Q: The target is an ELMO domain-containing protein from Pentapetalae.

Target sequence: MRLLLKQVGDRATWEYPFAVAGINVSFMLIQMLDLCSAKPRCLPGINFVKLLAEDEDAFDVLYCIAFAMMDAQWLAMHASYMDFNDVLQVTRLQLERELSLEDINRMTDLPAYNLV

Starting minibinder: SEEEEEVVMSIRRILREFFRLVRERYRPGGGDPEELVDAVLEALEEMLEKYPRSIVLRFQVEAFREAYDSGEFPDDLMEPLRFFVEQLEEFLEQ

The two are predicted to dock like this:
Amino acid sequence: MRLLLKQVGDRATWEYPFAVAGINVSFMLIQMLDLCSAKPRCLPGINFVKLLAEDEDAFDVLYCIAFAMMDAQWLAMHASYMDFNDVLQVTRLQLERELSLEDINRMTDLPAYNLV
Amino acid sequence: SEEEEEVVMSIRRILREFFRLVRERYRPGGGDPEELVDAVLEALEEMLEKYPRSIVLRFQVEAFREAYDSGEFPDDLMEPLRFFVEQLEEFLEQ
């Protein structure tokens, strides 16, 4: 919980579009996980709902992970605002890969958990 | 399971409520870009009052307040924000 707030304070610069990124990250996660359907039909969504059923903080944790991934990718690509959608899509693909791994039973099992 | 289905329905309800709050203050084609930022910020603030433990909402409110208070919300990001709201509406209507 406090880890996201700590990272926000450390990375509050104008090089990264926090306001737009935050909203788009949450929407990307909901679409990626198919959370507006009655049941997720994709492997990442199926796996994530199982995690969320046992951990009420799982979405908040996933949001922190996704945000940290997007921030890291933004820097690695030397991105500008014109690259925003590309950076978001790369982040989505990496999260889909991790949530499709076998033996993800807890949020800490995700490789990208190391970023938060 | 029923617990998994309840979780999915709760997230959809939260998204629908957020969108309704944005639409109360902003219609596509209706105002200048600052009105969209205001609508989004106020919707986020109201959602945070309802869900005060949400890290996601707290982060989003803080980020929008900082951008709003600085008076420097980049214009080249306003079109993506407007498009996002329109895409969310279409997504929820499905």

A: Every structure and outcome here is predicted, and none is measured.

Q: What happens to the binder with E to A at position 4, A to S at 63 and D to S at 76?

A: It ranks about level with the start, which remains the working design. These smaller or more neutral side chains in helices 1, 3 and 4 leave its placement on the target uncertain.

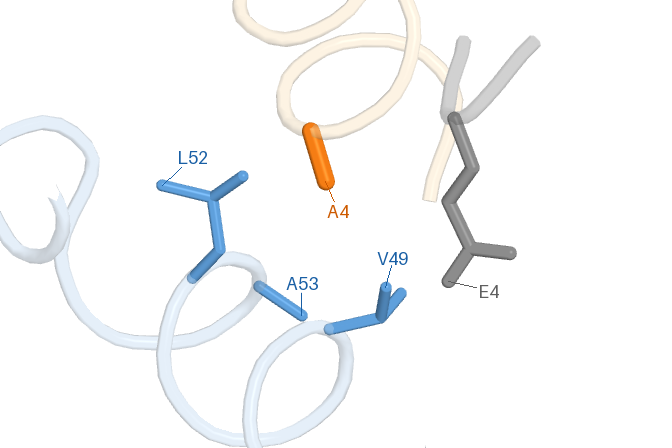
E to A at position 4 near target V49, L52 and A53, old binder overlaid on the new pose; old side chains are gray, new ones orange and target residues blue. The close-ups each come from a single predicted structure, whose polar contacts are dashed; a bond that most other predictions lack is treated as absent in the text.

Q: And I to E at position 11, I to Y at 55, P to A at 74 and F to Y at 84?

A: The mutant ranks worse. Three greasy helical residues gain polar groups and a loop loses its proline, but neither design docks reliably enough to show why that hurts.

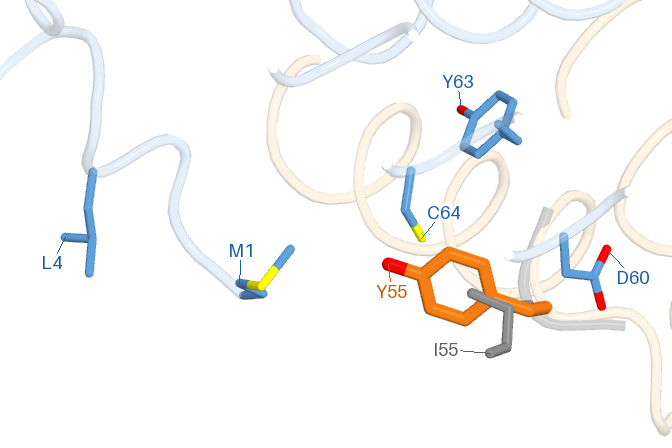
I to Y at position 55, with target D60, Y63 and C64.

Q: What about F to E at position 59, Q to H at 60 and A to D at 63?

A: It comes out behind in the prediction. Helix 3 gains two acids and still has no settled position.

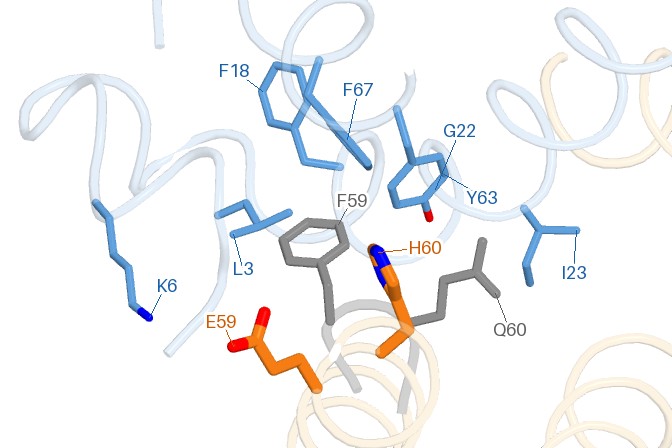
The substitutions at 59 and 60, with target F18, G22 and Y63.

Q: Suppose F to K at position 59, Q to K at 60 and L to A at 92?

A: This is a poorer predicted binder. Positive charges on helix 3, with a trimmed side chain on helix 4, also yield no dependable interface.

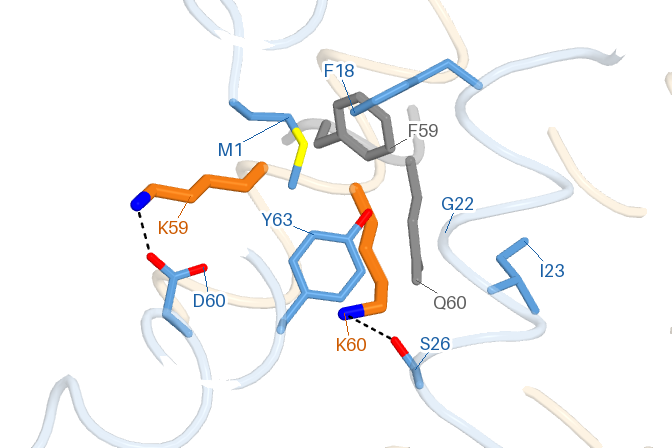
Lysines at 59 and 60, with target F18, S26 and Y63.

Q: How about L to F at position 44, R to L at 53 and F to L at 73?

A: It underperforms in silico. The changes lie in helix 2 and two loops, with no trustworthy contacts to explain the result.

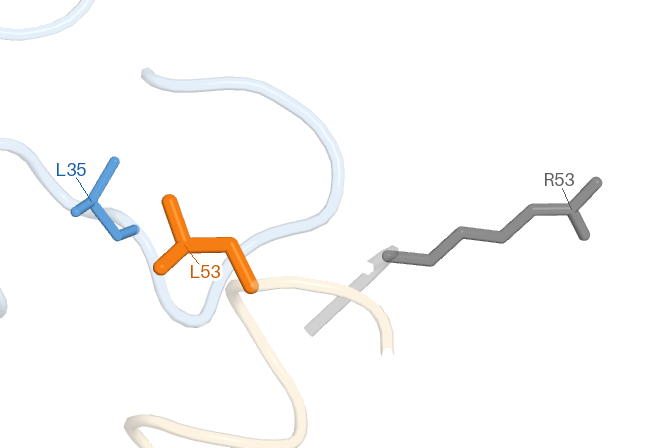
R to L at position 53 near target L35, old binder overlaid on the new pose.

Q: Take F to E at position 64, D to E at 76, L to M at 77 and F to T at 84.

A: That ranks worse. Helices 3 and 4 each lose an aromatic ring, and docking stays unresolved.

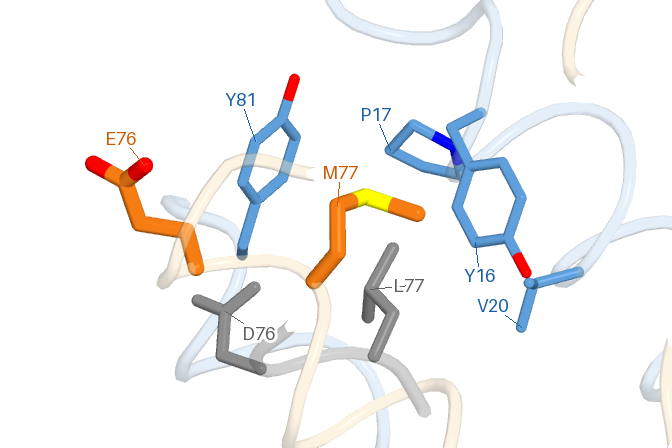
The substitutions at 76 and 77, with target P17, V20 and Y81.

Q: What of E to P at position 3, F to L at 59, Q to H at 60 and A to D at 63?

A: The prediction puts it behind. Proline can disturb a helix, but it arrives near the start of helix 1, and the uncertain pose identifies no cause.

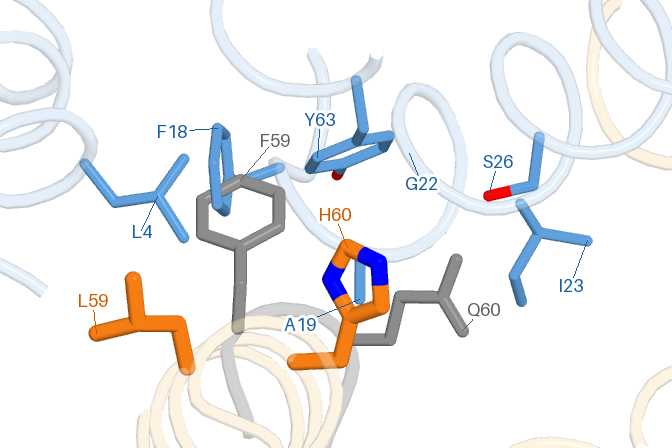
The substitutions at 59 and 60, with target F18, G22 and Y63.

Q: And I to V at position 55, A to I at 63, F to A at 64 and S to V at 70?

A: It ranks below the start. Redistributing hydrophobic bulk along helix 3 produces no clear binding mode.

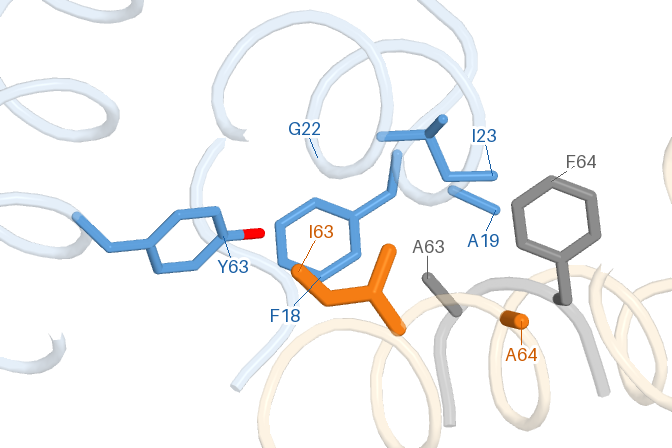
The substitutions at 63 and 64, with target F18, A19 and I23.

Q: What about A to L at position 67 and D to S at 76?

A: This outperforms the start in silico and becomes the working design. A credible pose emerges, with L67 on helix 3 against target A19 and S76 on helix 4 against target Y81. Leucine's longer reach may help anchor it. S76 appeared earlier without a gain, but neither substitution is tested alone.

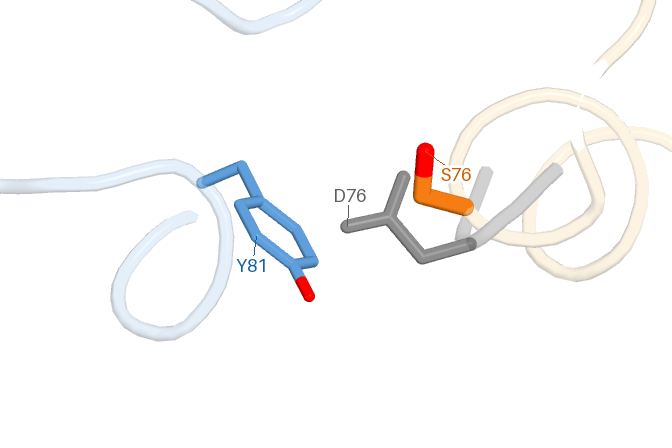
D to S at position 76, with target Y81.

Q: Now F to K at position 59, E to D at 66, E to A at 72 and P to A at 80?

A: It ranks worse, and the pose becomes uncertain. Binder F59 had nestled against target F18, Y63 and F67, an aromatic patch that probably disfavors charge. P80 had touched target Y16, while the other two lacked steady contacts.

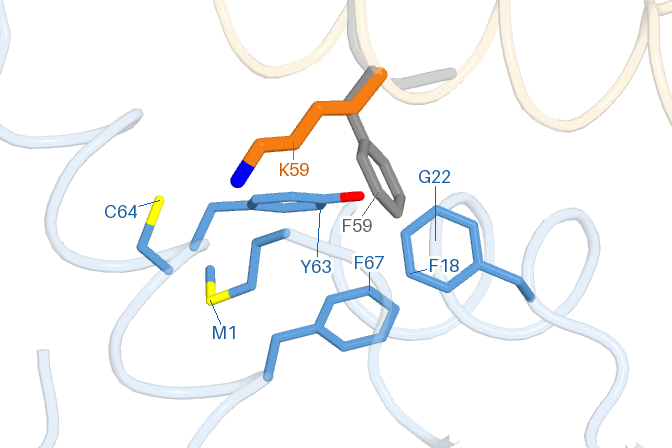
F to K at position 59, with target F18, Y63 and F67.

Q: How about E to I at position 4, S to R at 54, L to I at 88 and F to Y at 91?

A: These are predicted to destabilize the complex greatly, and reliable docking is lost. Before, E4 met target V49 and K50, and loop residue S54 grazed target D60. On helix 4, L88 and F91 both leaned on target F27, where altered branching or an added hydroxyl may fit poorly.

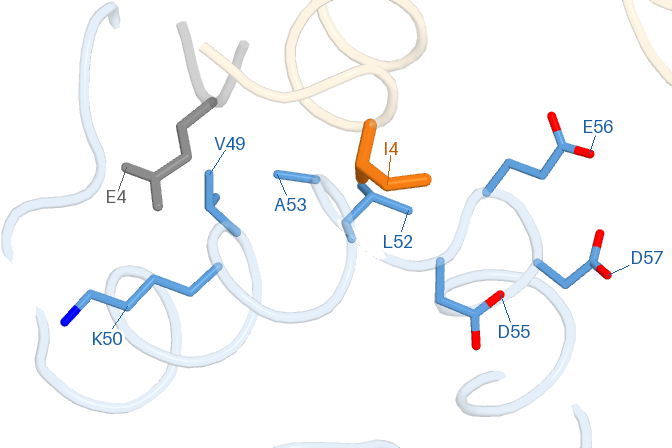
E to I at position 4 near target V49, K50 and A53, mutant overlaid on the earlier pose.

Q: And F to E at position 59, P to M at 80 and L to F at 81?

A: It falls far behind in the prediction, with no clear placement. Charge again replaces the ring facing the aromatic patch, a plausible cause, though two helix 4 residues near target Y16 and V20 also change.

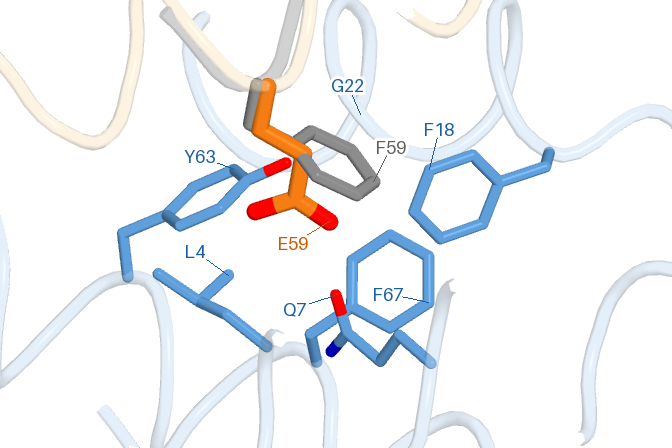
F to E at position 59, with target F18, Y63 and F67.

Q: What of V to F at position 8, S to D at 70 and P to I at 80?

A: This is a much poorer predicted binder, and its pose is unresolved. V8 on helix 1 had fitted against target P40 and V49, where a ring may be too bulky, but the other substitutions could contribute.

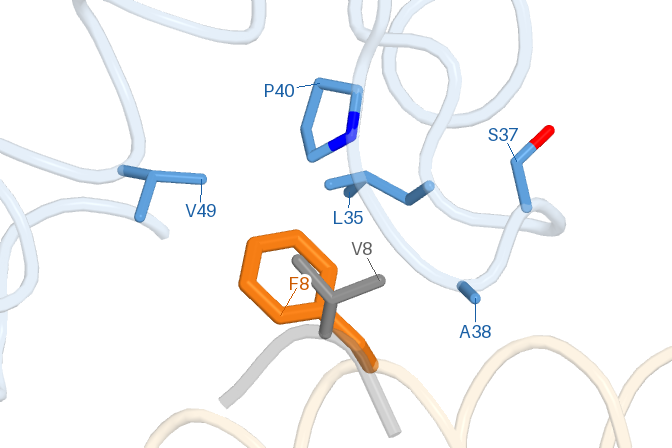
V to F at position 8, with target L35, P40 and V49.

Q: Suppose E to A at position 4, F to L at 59, A to D at 63 and P to M at 80?

A: It ranks far better, and all four carry forward. M80 trades proline's contact with target Y16 for target V20, Y81 and F84, a hydrophobic cluster suited to a long, flexible side chain. L59 keeps only target Y63, D63 stays beside target F18 and A19, and A4 swaps target K50 for A53. Each appeared in an earlier mutant that gained nothing, so context evidently matters.

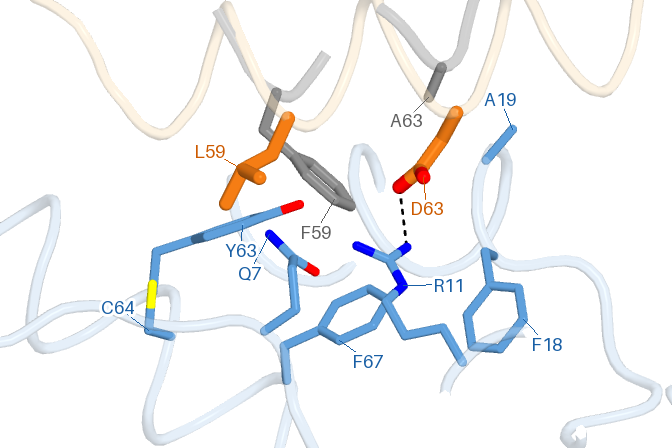
The substitutions at 59 and 63, with target F18, A19 and Y63.

Q: And E to R at position 6, V to I at 7, E to D at 17 and F to V at 83?

A: The mutant comes out ahead in the prediction and becomes the working design. Contacts don't explain why: none of these helix 1 and 4 residues steadily touches the target, and position 7 loses its contact with target L52.

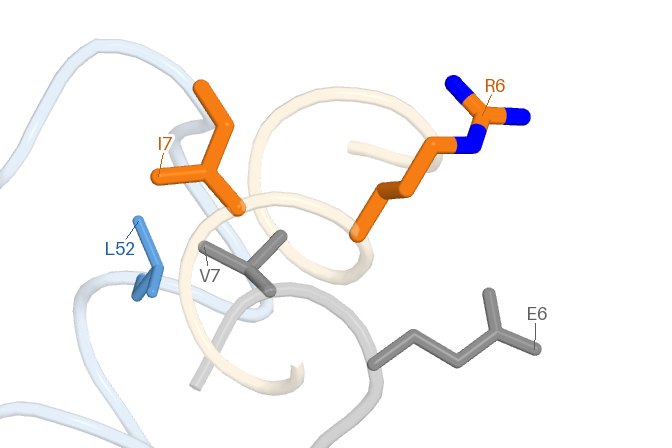
The substitutions at 6 and 7, with target L52.

Q: What about I to M at position 11, Q to E at 60, F to M at 64 and F to Q at 84?

A: It underperforms badly in silico, and the pose shifts. E60 keeps glutamine's hydrogen bond to the target G22 backbone but loses the one to target S26. Positions 60, 64 and 84 all leave target I23, and M11 leaves target L35 and C36. New backbone hydrogen bonds from Q84 apparently cannot repay the lost packing.

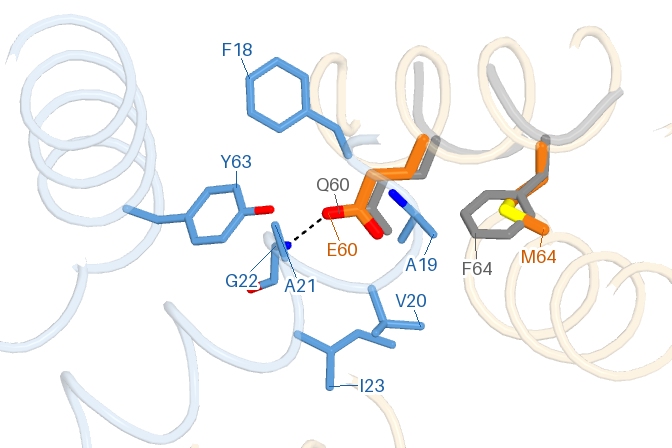
The substitutions at 60 and 64 near target A19, G22 and I23, old binder overlaid on the new pose.

Q: How about R to L at position 53, I to D at 55, E to D at 66 and L to M at 77?

A: It ranks far worse, again with a shifted pose. Binder residues 55 and 56, early in helix 3, lose their backbone hydrogen bonds to target D60, perhaps because D55 repels that acid. Position 66 loses a salt bridge to target K6, and M77 keeps target P17 but drops V20.

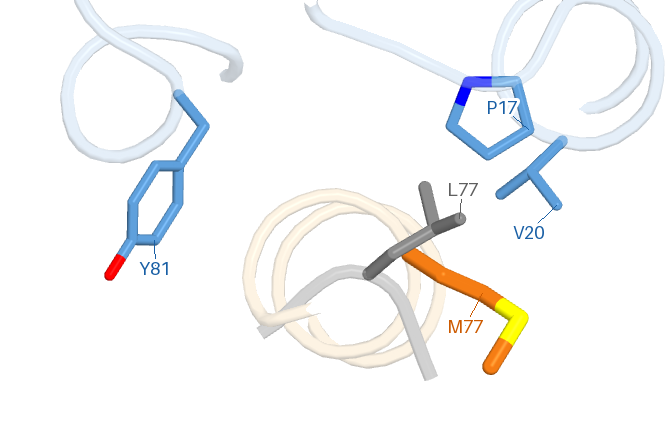
L to M at position 77, with target P17, V20 and Y81.

Q: And V to T at position 56, F to N at 64 and L to Y at 81?

A: Together they are predicted to stabilize the complex, and they carry forward. Threonine, shaped like valine, adds a hydrogen bond to target D60. N64 gives up target I23 but hydrogen-bonds to the target A19 backbone. Binder Y81 extends leucine's contact with target V20 to A19 and I23, plausibly covering what position 64 vacates.

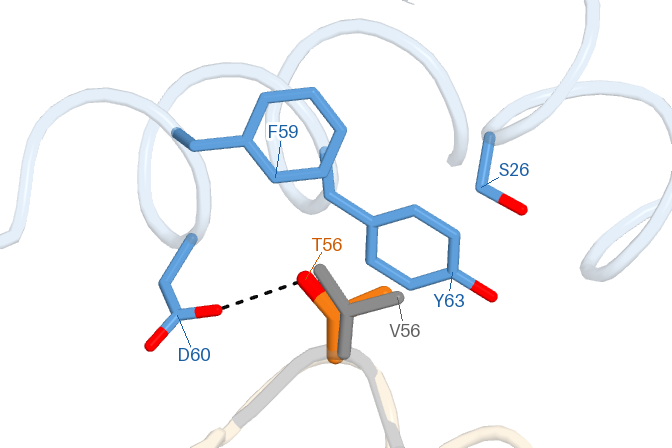
V to T at position 56, with target F59, D60 and Y63.

Q: What of D to E at position 63, E to Q at 66, Y to N at 81 and F to N at 91?

A: The prediction puts it far behind. E63 switches its salt bridge from target R2 to R11. N81 hydrogen-bonds to target N24 but leaves A19 and I23, while N91 loses target F27, Q31 and C36. Small amides probably cannot replace those rings' broad packing.

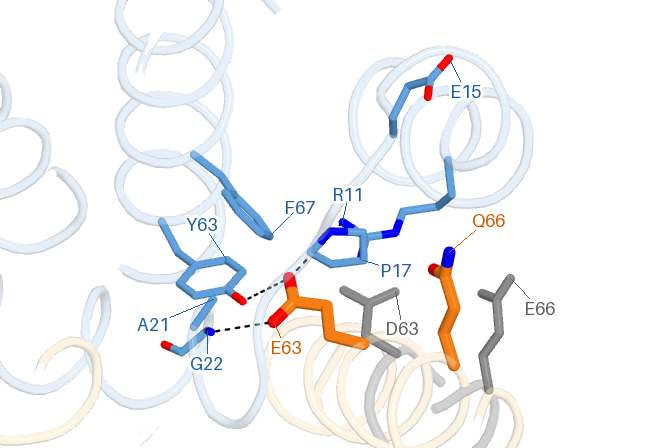
The substitutions at 63 and 66, with target R11, G22 and F67.

Q: Which design is best overall?

A: The one that gains T56, N64 and Y81, which ranks far better than the start.

Its sequence: SEEAERIVMSIRRILRDFFRLVRERYRPGGGDPEELVDAVLEALEEMLEKYPRSITLRLQVEDNRELYDSGEFPDSLMEMYRVFVEQLEEFLEQ

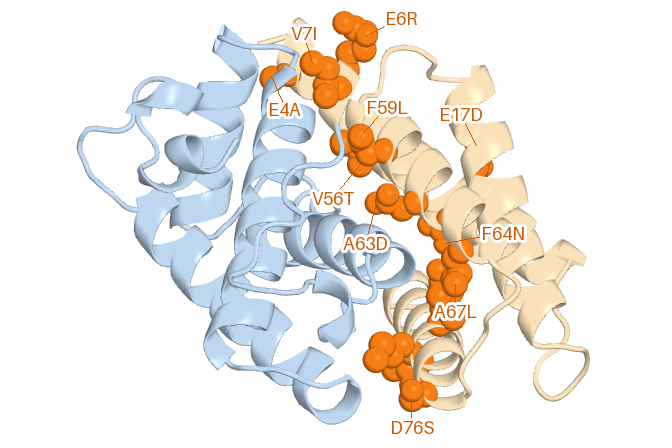
The final complex, target pale blue and binder pale orange, with side chains changed from the start as orange spheres.

Q: What does this target want from a binder?

A: The predictions favor hydrophobic coverage of the target helix running from F18 to Q31. Binder L67, L77, M80 and Y81 gather around target A19 and V20, while binder F84, L88 and F91 cover target F27. On helix 1, I11 and L15 meet target I30, and small A4 fits beside target A53. Binder L59 supplies a nonpolar partner for target Y63.

Polar groups are favored where they have specific partners: binder T56 with target D60, Q60 with target G22 and S26, D63 with target R2, N64 with the target A19 backbone, and R12 with the target L35 and S37 backbone.

The predictions argue against charge at binder position 59, an acid at 55, a bulky ring at 8, and replacing Q60 or the phenylalanines at 84 and 91. Since substitutions always come in groups, each of these preferences is an inference.